Q: The target is a bacterial DUF2274 domain-containing protein: MDVDETRPGEFRVTVSEGKSRSTHTVTVDPAYARRLGGDAVDAAALVRRSFEFLLEREPKESILGTFALPVIGRYFPEYEREIARRLGG

The starting binder is a nanobody, numbered sequentially along its chain: EVQLVESGGGLVQPGGSLRLSCAASDYTFSSYIFGWYRQAPGKGREFVAAIFIGGNKNYADSVKGRFTISRDNSKNTVYLQMNSLRAEDTAVYYCAADDYDADDHEYWGQGTQVTVSS

Co-folded model of the target and the binder:
Amino acid sequence: MDVDETRPGEFRVTVSEGKSRSTHTVTVDPAYARRLGGDAVDAAALVRRSFEFLLEREPKESILGTFALPVIGRYFPEYEREIARRLGG
Amino acid sequence: EVQLVESGGGLVQPGGSLRLSCAASDYTFSSYIFGWYRQAPGKGREFVAAIFIGGNKNYADSVKGRFTISRDNSKNTVYLQMNSLRAEDTAVYYCAADDYDADDHEYWGQGTQVTVSS
């Protein structure tokens, strides 16, 4: 999985599984990132950990093609607690 | 862009069943993720179930084994089959959708009331 910041606060995520790959555009509000991971949070790491969380629960084809990071919590209510734990611990 | 209309709510006895429907107006129905949410009086809106573009599903722990989300692309409709209903399931139920390719725009219906009372 590759995570590349294409412009400030916007990430391109590429997920590859054998011959198939998917690409996703994810936006991250800095205030939201700080709320989850603290003042020193690395947004690219947050995005990577978030995709690890998603891929444990759904195939890459089910992940939205374009979304803001908080959208994950709309469909997986445990997301914010889990990701904060993974970043801290 | 998409209009969502919920129906199928009503008054039902504990242990009963209801089937909620969410009719979507958008021709590209299959490119949306759909979710059901509910809000009881004096509480925040809570997640109930979701059905993803690939057909996989997620459920809140409180409804697993009792509720089933499904979709029928030929009718542009999402369903929530609710079995073994309990008083704590009483709420306004909302259908919501997110487009695969759109930015963070979510679409919501007006809600349908479900009341579980003896």

A: All structures and binding effects here are computed rather than measured.

Q: What does Y100R do in the binder's CDR3?

A: It is expected to reduce affinity. Tyr100 lies against the target's Leu64 and Gly65, with backbone hydrogen bonds to Gly65 and Thr66. Arginine reaches the target's Glu61 but retains only the Gly65 bond from that set, apparently a poor trade.

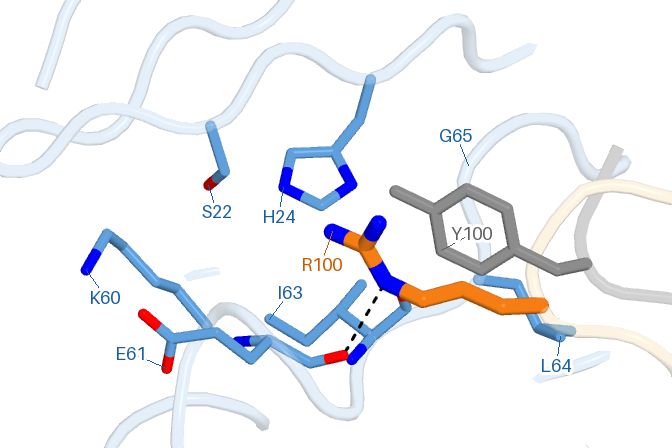
Y100R near the target's Glu61, Leu64 and Gly65, with the old side chain gray, the new one orange and target residues blue. Throughout, dashed lines are the polar contacts of just the one model drawn; the text counts only contacts that most of the models share.

Q: What about D104G, also in CDR3?

A: The modelled interface deteriorates sharply, and no reliable binding pose emerges. Asp104 forms a salt bridge with the target's Arg74 and touches Ala68 and Val71. Glycine offers neither the charge nor the packing, and may loosen the loop.

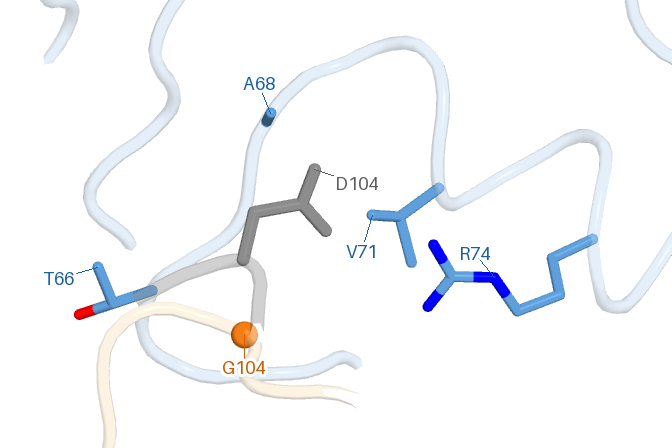
D104G with the target's Ala68, Val71 and Arg74.

Q: And F52Y in CDR2?

A: That is computed to be strongly unfavorable, leaving the binder's placement uncertain. Phe52 nestles against the target's Glu58, Tyr75 and Phe76. The added hydroxyl may lack room or a hydrogen-bond partner there.

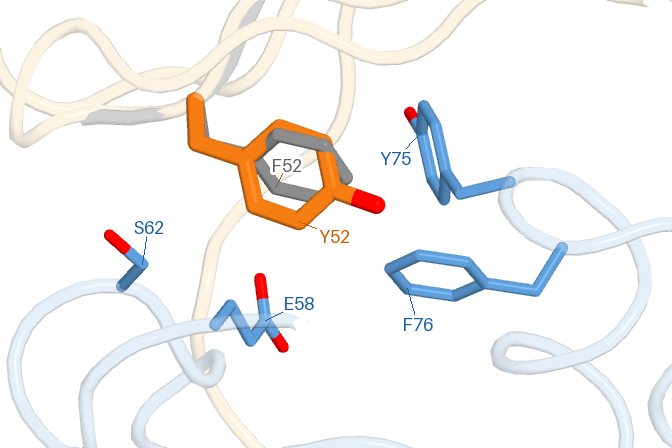
F52Y overlaid on the earlier pose, by the target's Glu58, Tyr75 and Phe76.

Q: How do A50V, F52N and D98Y fare together?

A: The variant is predicted to bind far more weakly, with no dependable pose. All three original residues touch the target's Tyr75, and Asp98 in CDR3 also pairs with Arg74. Crowding, the lost ring or the lost charge could each be responsible.

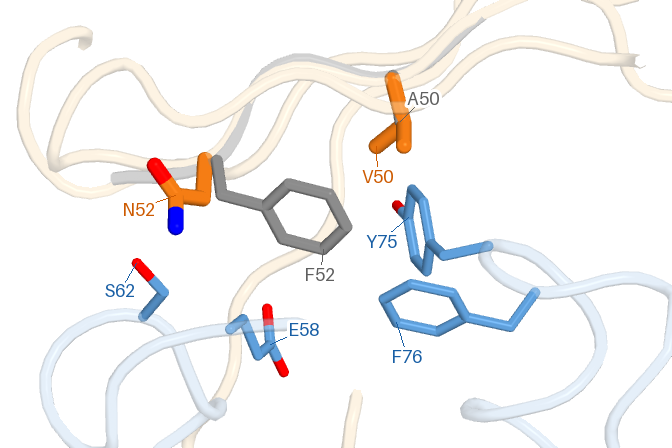
F52N and A50V overlaid on the earlier pose, by the target's Glu58, Tyr75 and Phe76.

Q: What if F52Y comes with A97L and Y100N?

A: Affinity is expected to fall steeply, and the complex is poorly defined. Ala97 in CDR3 only grazes the target's Tyr75, while Tyr100 supplies a ring against Leu64. F52Y alone is already very damaging, so this says little about its companions.

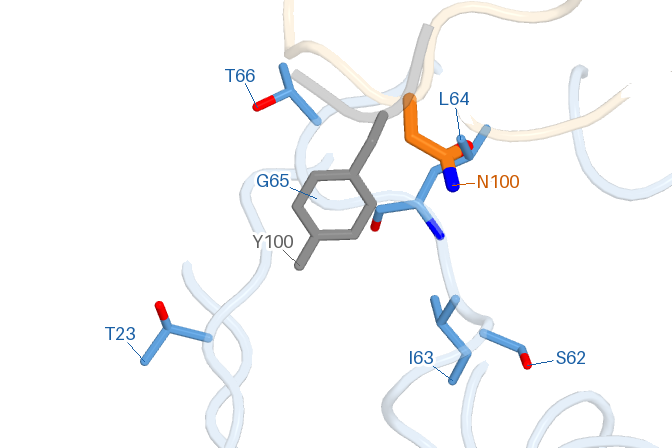
Y100N overlaid on the earlier pose, by the target's Leu64, Gly65 and Thr66.

Q: What happens with G54R, N56D and D98G?

A: The modelled interface deteriorates badly, without a credible pose. In CDR2, Gly54 brushes the target's Ser62 and Asn56 hydrogen-bonds to it. The mutations put two charges there while removing Asp98's bonds to the target's Arg74 and Tyr75, and their effects cannot be separated.

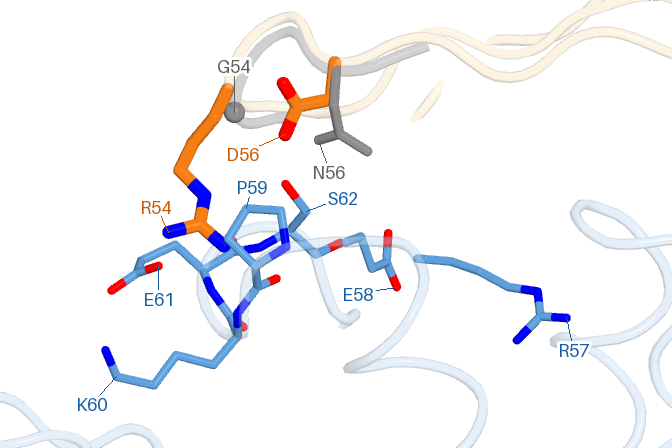
N56D and G54R overlaid on the earlier pose, by the target's Glu58, Glu61 and Ser62.

Q: And G54I with Y100V and D101M?

A: This set is computed to be highly unfavorable, and no arrangement is trustworthy. Gly54 and Asp101 hardly meet the target, at Ser62 and Thr66 respectively. Losing Tyr100's ring may hurt, but so might a bulky isoleucine in place of glycine.

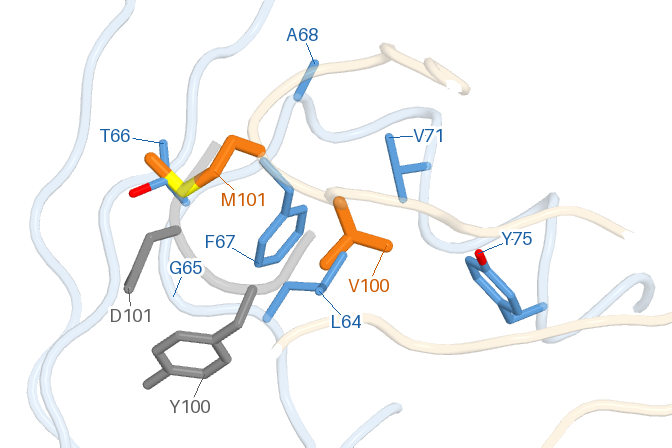
Y100V and D101M overlaid on the earlier pose, by the target's Leu64, Gly65 and Thr66.

Q: What does I33T do in CDR1?

A: The variant is predicted to bind much more tightly and becomes the running best. Ile33 touches the target's Leu64 and Tyr75, whereas threonine keeps only Tyr75. In CDR2, the Ile53 backbone gains a hydrogen bond to the target's Ser62, and Asn56 leaves Ser62 for the Arg57 backbone and Pro59. The smaller side chain may let that loop settle more comfortably.

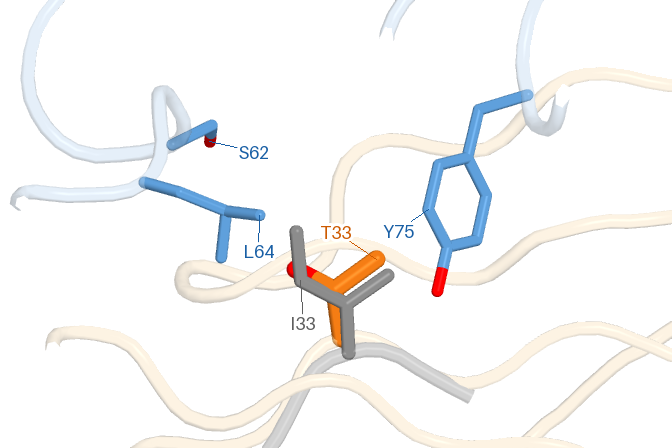
I33T with the target's Ser62, Leu64 and Tyr75.

Q: With Thr33 in place, how does Y100R fare?

A: It is expected to reduce affinity greatly. Arginine keeps both backbone bonds to the target's Gly65 and Thr66 but loses the packing on Leu64 and Gly65. That suggests the ring itself contributes.

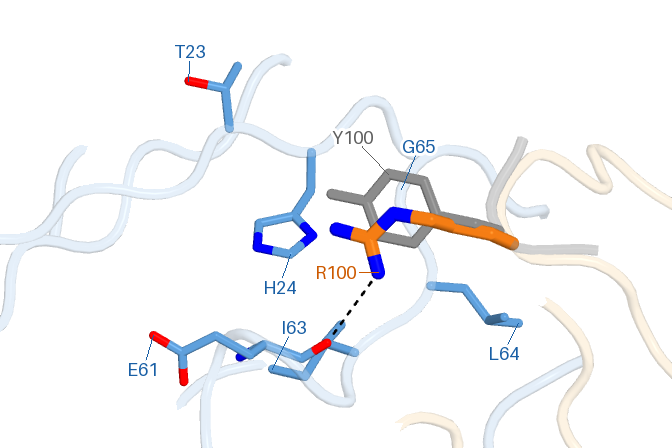
Y100R with the target's Glu61, Leu64 and Gly65.

Q: What about T33M?

A: The modelled interface deteriorates markedly. Methionine keeps the target's Tyr75 and regains the Leu64 contact that isoleucine had. Both larger, nonpolar residues trail threonine, so a small or polar side chain seems to matter more than the extra contact.

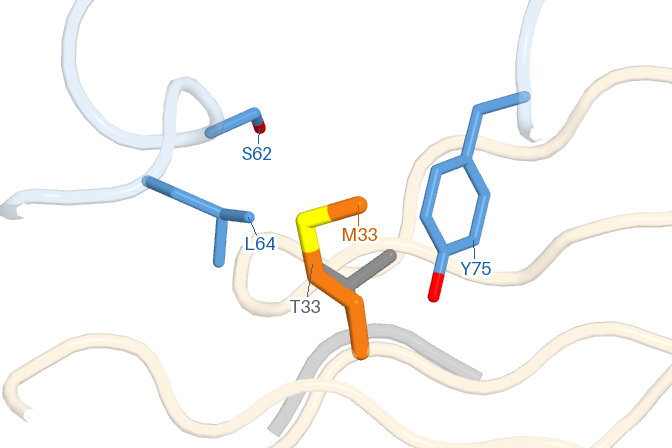
T33M with the target's Leu64 and Tyr75.

Q: And N56S?

A: Predicted binding is essentially unchanged, and Asn56 stays. Serine gives up the bond to the target's Arg57 backbone and the packing on Glu58 and Pro59, but hydrogen-bonds to Ser62. Either small polar residue seems able to find a partner on this loop.

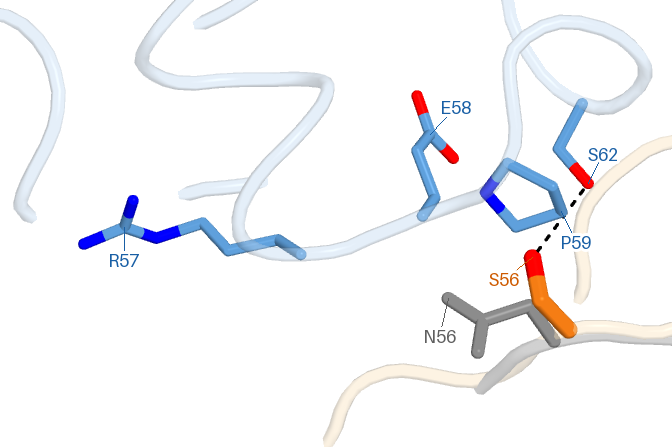
N56S with the target's Arg57, Glu58, Pro59 and Ser62.

Q: What does F52Y do on the running best?

A: It is again computed to be very unfavorable, with no settled pose. Phe52 still sits against the target's Glu58, Tyr75 and Phe76, and Thr33 evidently does not help this spot accept a hydroxyl.

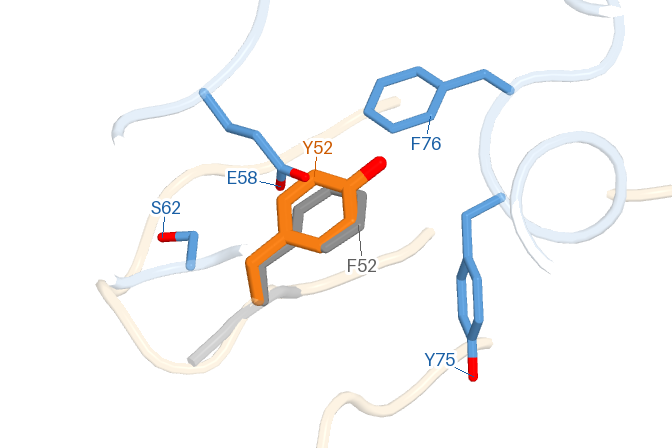
F52Y overlaid on the earlier pose, by the target's Glu58, Tyr75 and Phe76.

Q: How about G35Q, F52W and A97N?

A: Much weaker binding is predicted, and the binder finds no convincing position. Gly35 in CDR1 and Ala97 skim the target's Tyr75, and Phe52 rests on it. All three grow, so crowding is plausible, though no single mutation can be blamed.

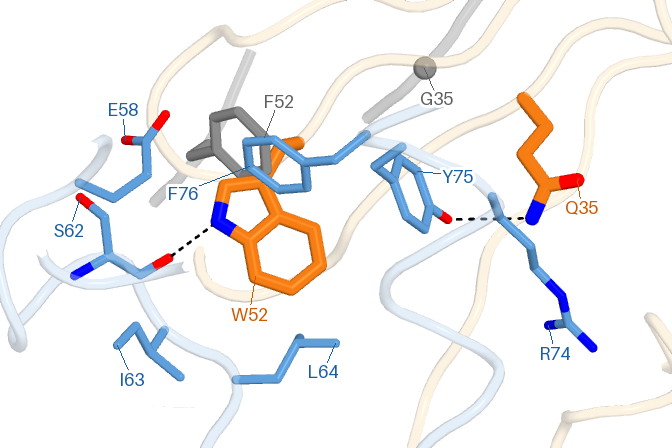
F52W and G35Q with the target's Glu58, Tyr75 and Phe76.

Q: What comes of G54A, D98L and D103G?

A: The modelled interface improves, and this becomes the running best. Leu98 gives up aspartate's bonds to the target's Arg74 and Tyr75 but keeps the packing on Leu64 and Tyr75, which should suit a nonpolar side chain. Gly103 makes a backbone hydrogen bond to the target's Thr66, where Asp103 had no lasting contact, and the Ala54 backbone bonds to Ser62 in place of Ile53.

The binder's Glu106 also gains a bond to Tyr75, Asn56 switches its bonding from Arg57 to Glu58 and Ser62, and Phe52 leaves Glu58. The credit belongs to the three mutations as a group.

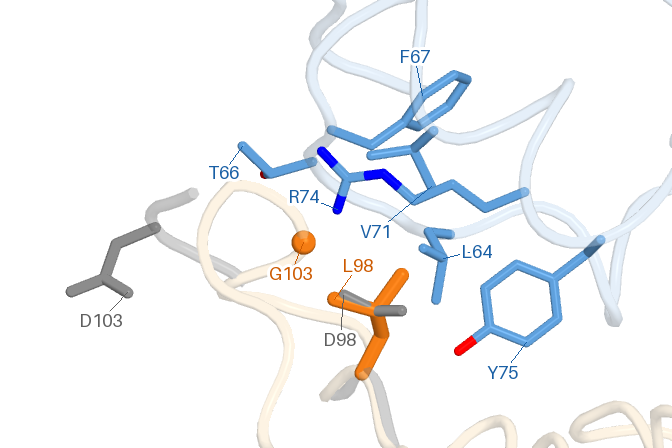
D98L and D103G with the target's Leu64, Thr66, Arg74 and Tyr75.

Q: From there, what do A96K, L98V and G103I do?

A: They are expected to reduce affinity severely, leaving no reliable pose. Ala96 lies at the edge of the target's Tyr75, where lysine may not fit. Valine shortens Leu98's reach toward Leu64 and Tyr75, and isoleucine could strain the backbone that bonds to Thr66. Any of these might contribute.

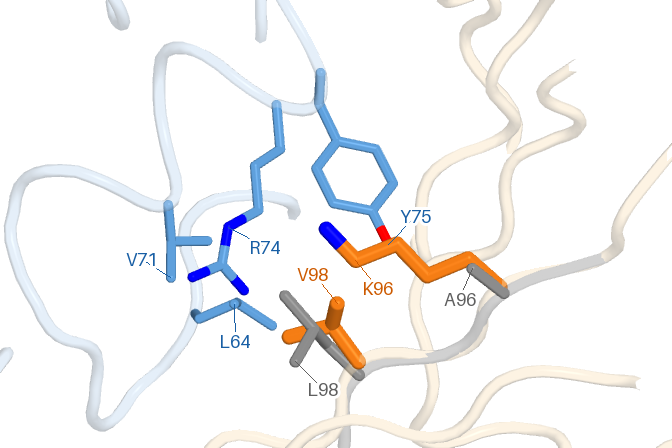
L98V and A96K overlaid on the earlier pose, by the target's Leu64, Arg74 and Tyr75.

Q: And A97E alone?

A: It is computed to be strongly unfavorable, and the pose becomes uncertain. Ala97's faint contact with the target's Tyr75 does not explain this. A larger, charged residue might disturb the base of CDR3.

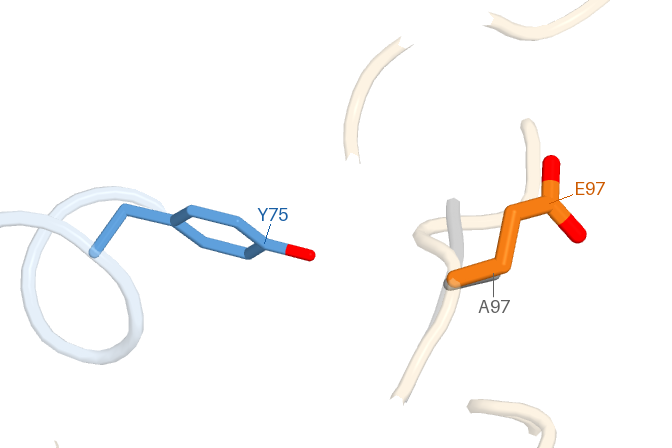
A97E with the target's Tyr75.

Q: What does Y100N do by itself?

A: The variant is predicted to bind more weakly. Asparagine still touches the target's Leu64 and adds a bond to the Gly65 backbone, but loses the packing on Gly65 and the backbone bond to Thr66. The broad ring probably holds this stretch better.

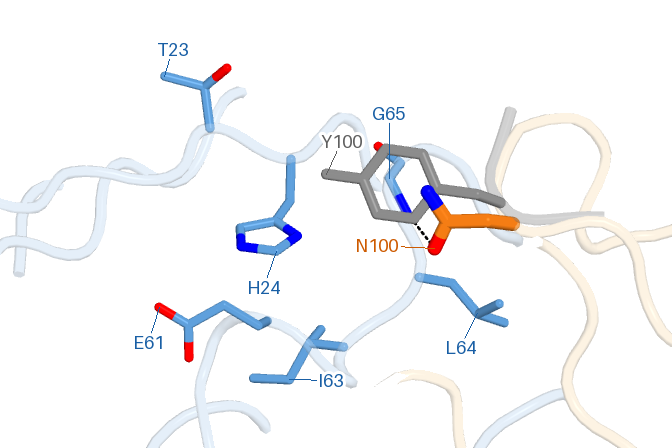
Y100N with the target's Leu64 and Gly65.

Q: What about G103L?

A: The modelled interface deteriorates. Leucine rests against the target's Thr66 instead of making glycine's backbone bond to it. Glycine's flexibility may be what allows that bond, which aspartate also lacks.

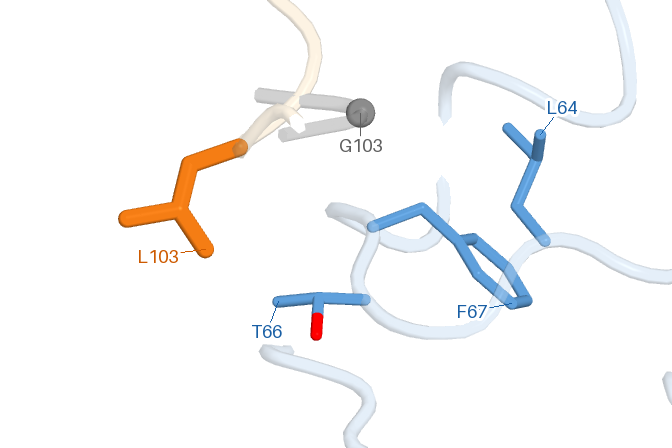
G103L with the target's Thr66 and Phe67.

Q: And G103L together with A54G and L98D?

A: That combination is expected to reduce affinity. Asp98 recovers its bonds to the target's Arg74 and Tyr75, and Leu103 touches Thr27, Thr66 and Phe67. However, positions 54 and 103 lose their backbone bonds, and the binder's Glu106 lets go of its bond to Tyr75. Since G103L alone is also unfavorable, the worth of Ala54 and Leu98 remains unresolved.

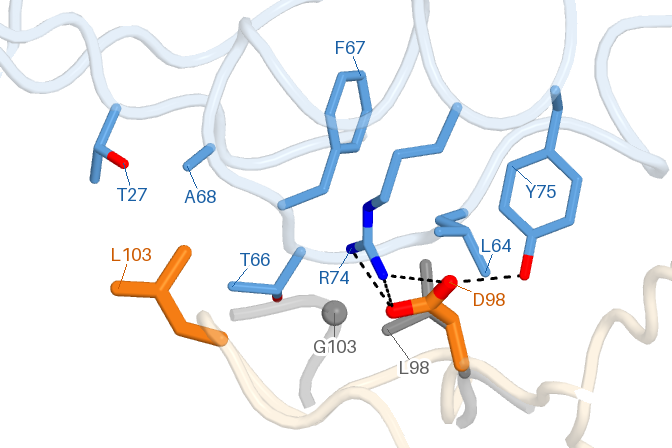
L98D and G103L with the target's Thr66, Phe67, Arg74 and Tyr75.

Q: Which design is best overall?

A: The one carrying I33T, G54A, D98L and D103G, which is predicted to bind far more tightly than the start and has a confidently modelled interface: EVQLVESGGGLVQPGGSLRLSCAASDYTFSSYTFGWYRQAPGKGREFVAAIFIAGNKNYADSVKGRFTISRDNSKNTVYLQMNSLRAEDTAVYYCAALDYDAGDHEYWGQGTQVTVSS

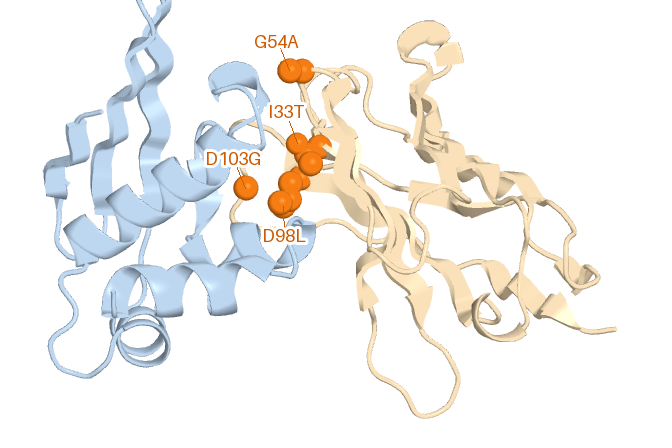
The final complex, with the target pale blue, the binder pale orange and the side chains that differ from the start as orange spheres.

Q: What does this target want from a binder?

A: The predictions favor a close fit around the target's Tyr75, supplied by the binder's Thr33, Phe47, Ala50, Phe52 and Leu98. Position 33 does best with small, polar threonine, and position 52 with phenylalanine, which also meets the target's Phe76. The binder's Tyr37 and Asn58 bond to the backbone of the target's Arg74 and Tyr75, and Glu106 provides an acidic partner for Arg74, though these three are never varied.

Along the target's Leu64 to Thr66, the predictions favor tyrosine at binder position 100 and glycine at 103, both making backbone hydrogen bonds. Near the target's Ser62, the Ala54 backbone and a small polar residue at 56 serve well.

They disfavor tyrosine at 52, larger nonpolar residues at 33, glutamate at 97, arginine or asparagine at 100 and leucine at 103. Replacing Asp104 with glycine is also costly in the starting design, although Asp104 is not among the final design's main contacts. Overall, a snug fit and backbone hydrogen bonds appear to count for more than added bulk.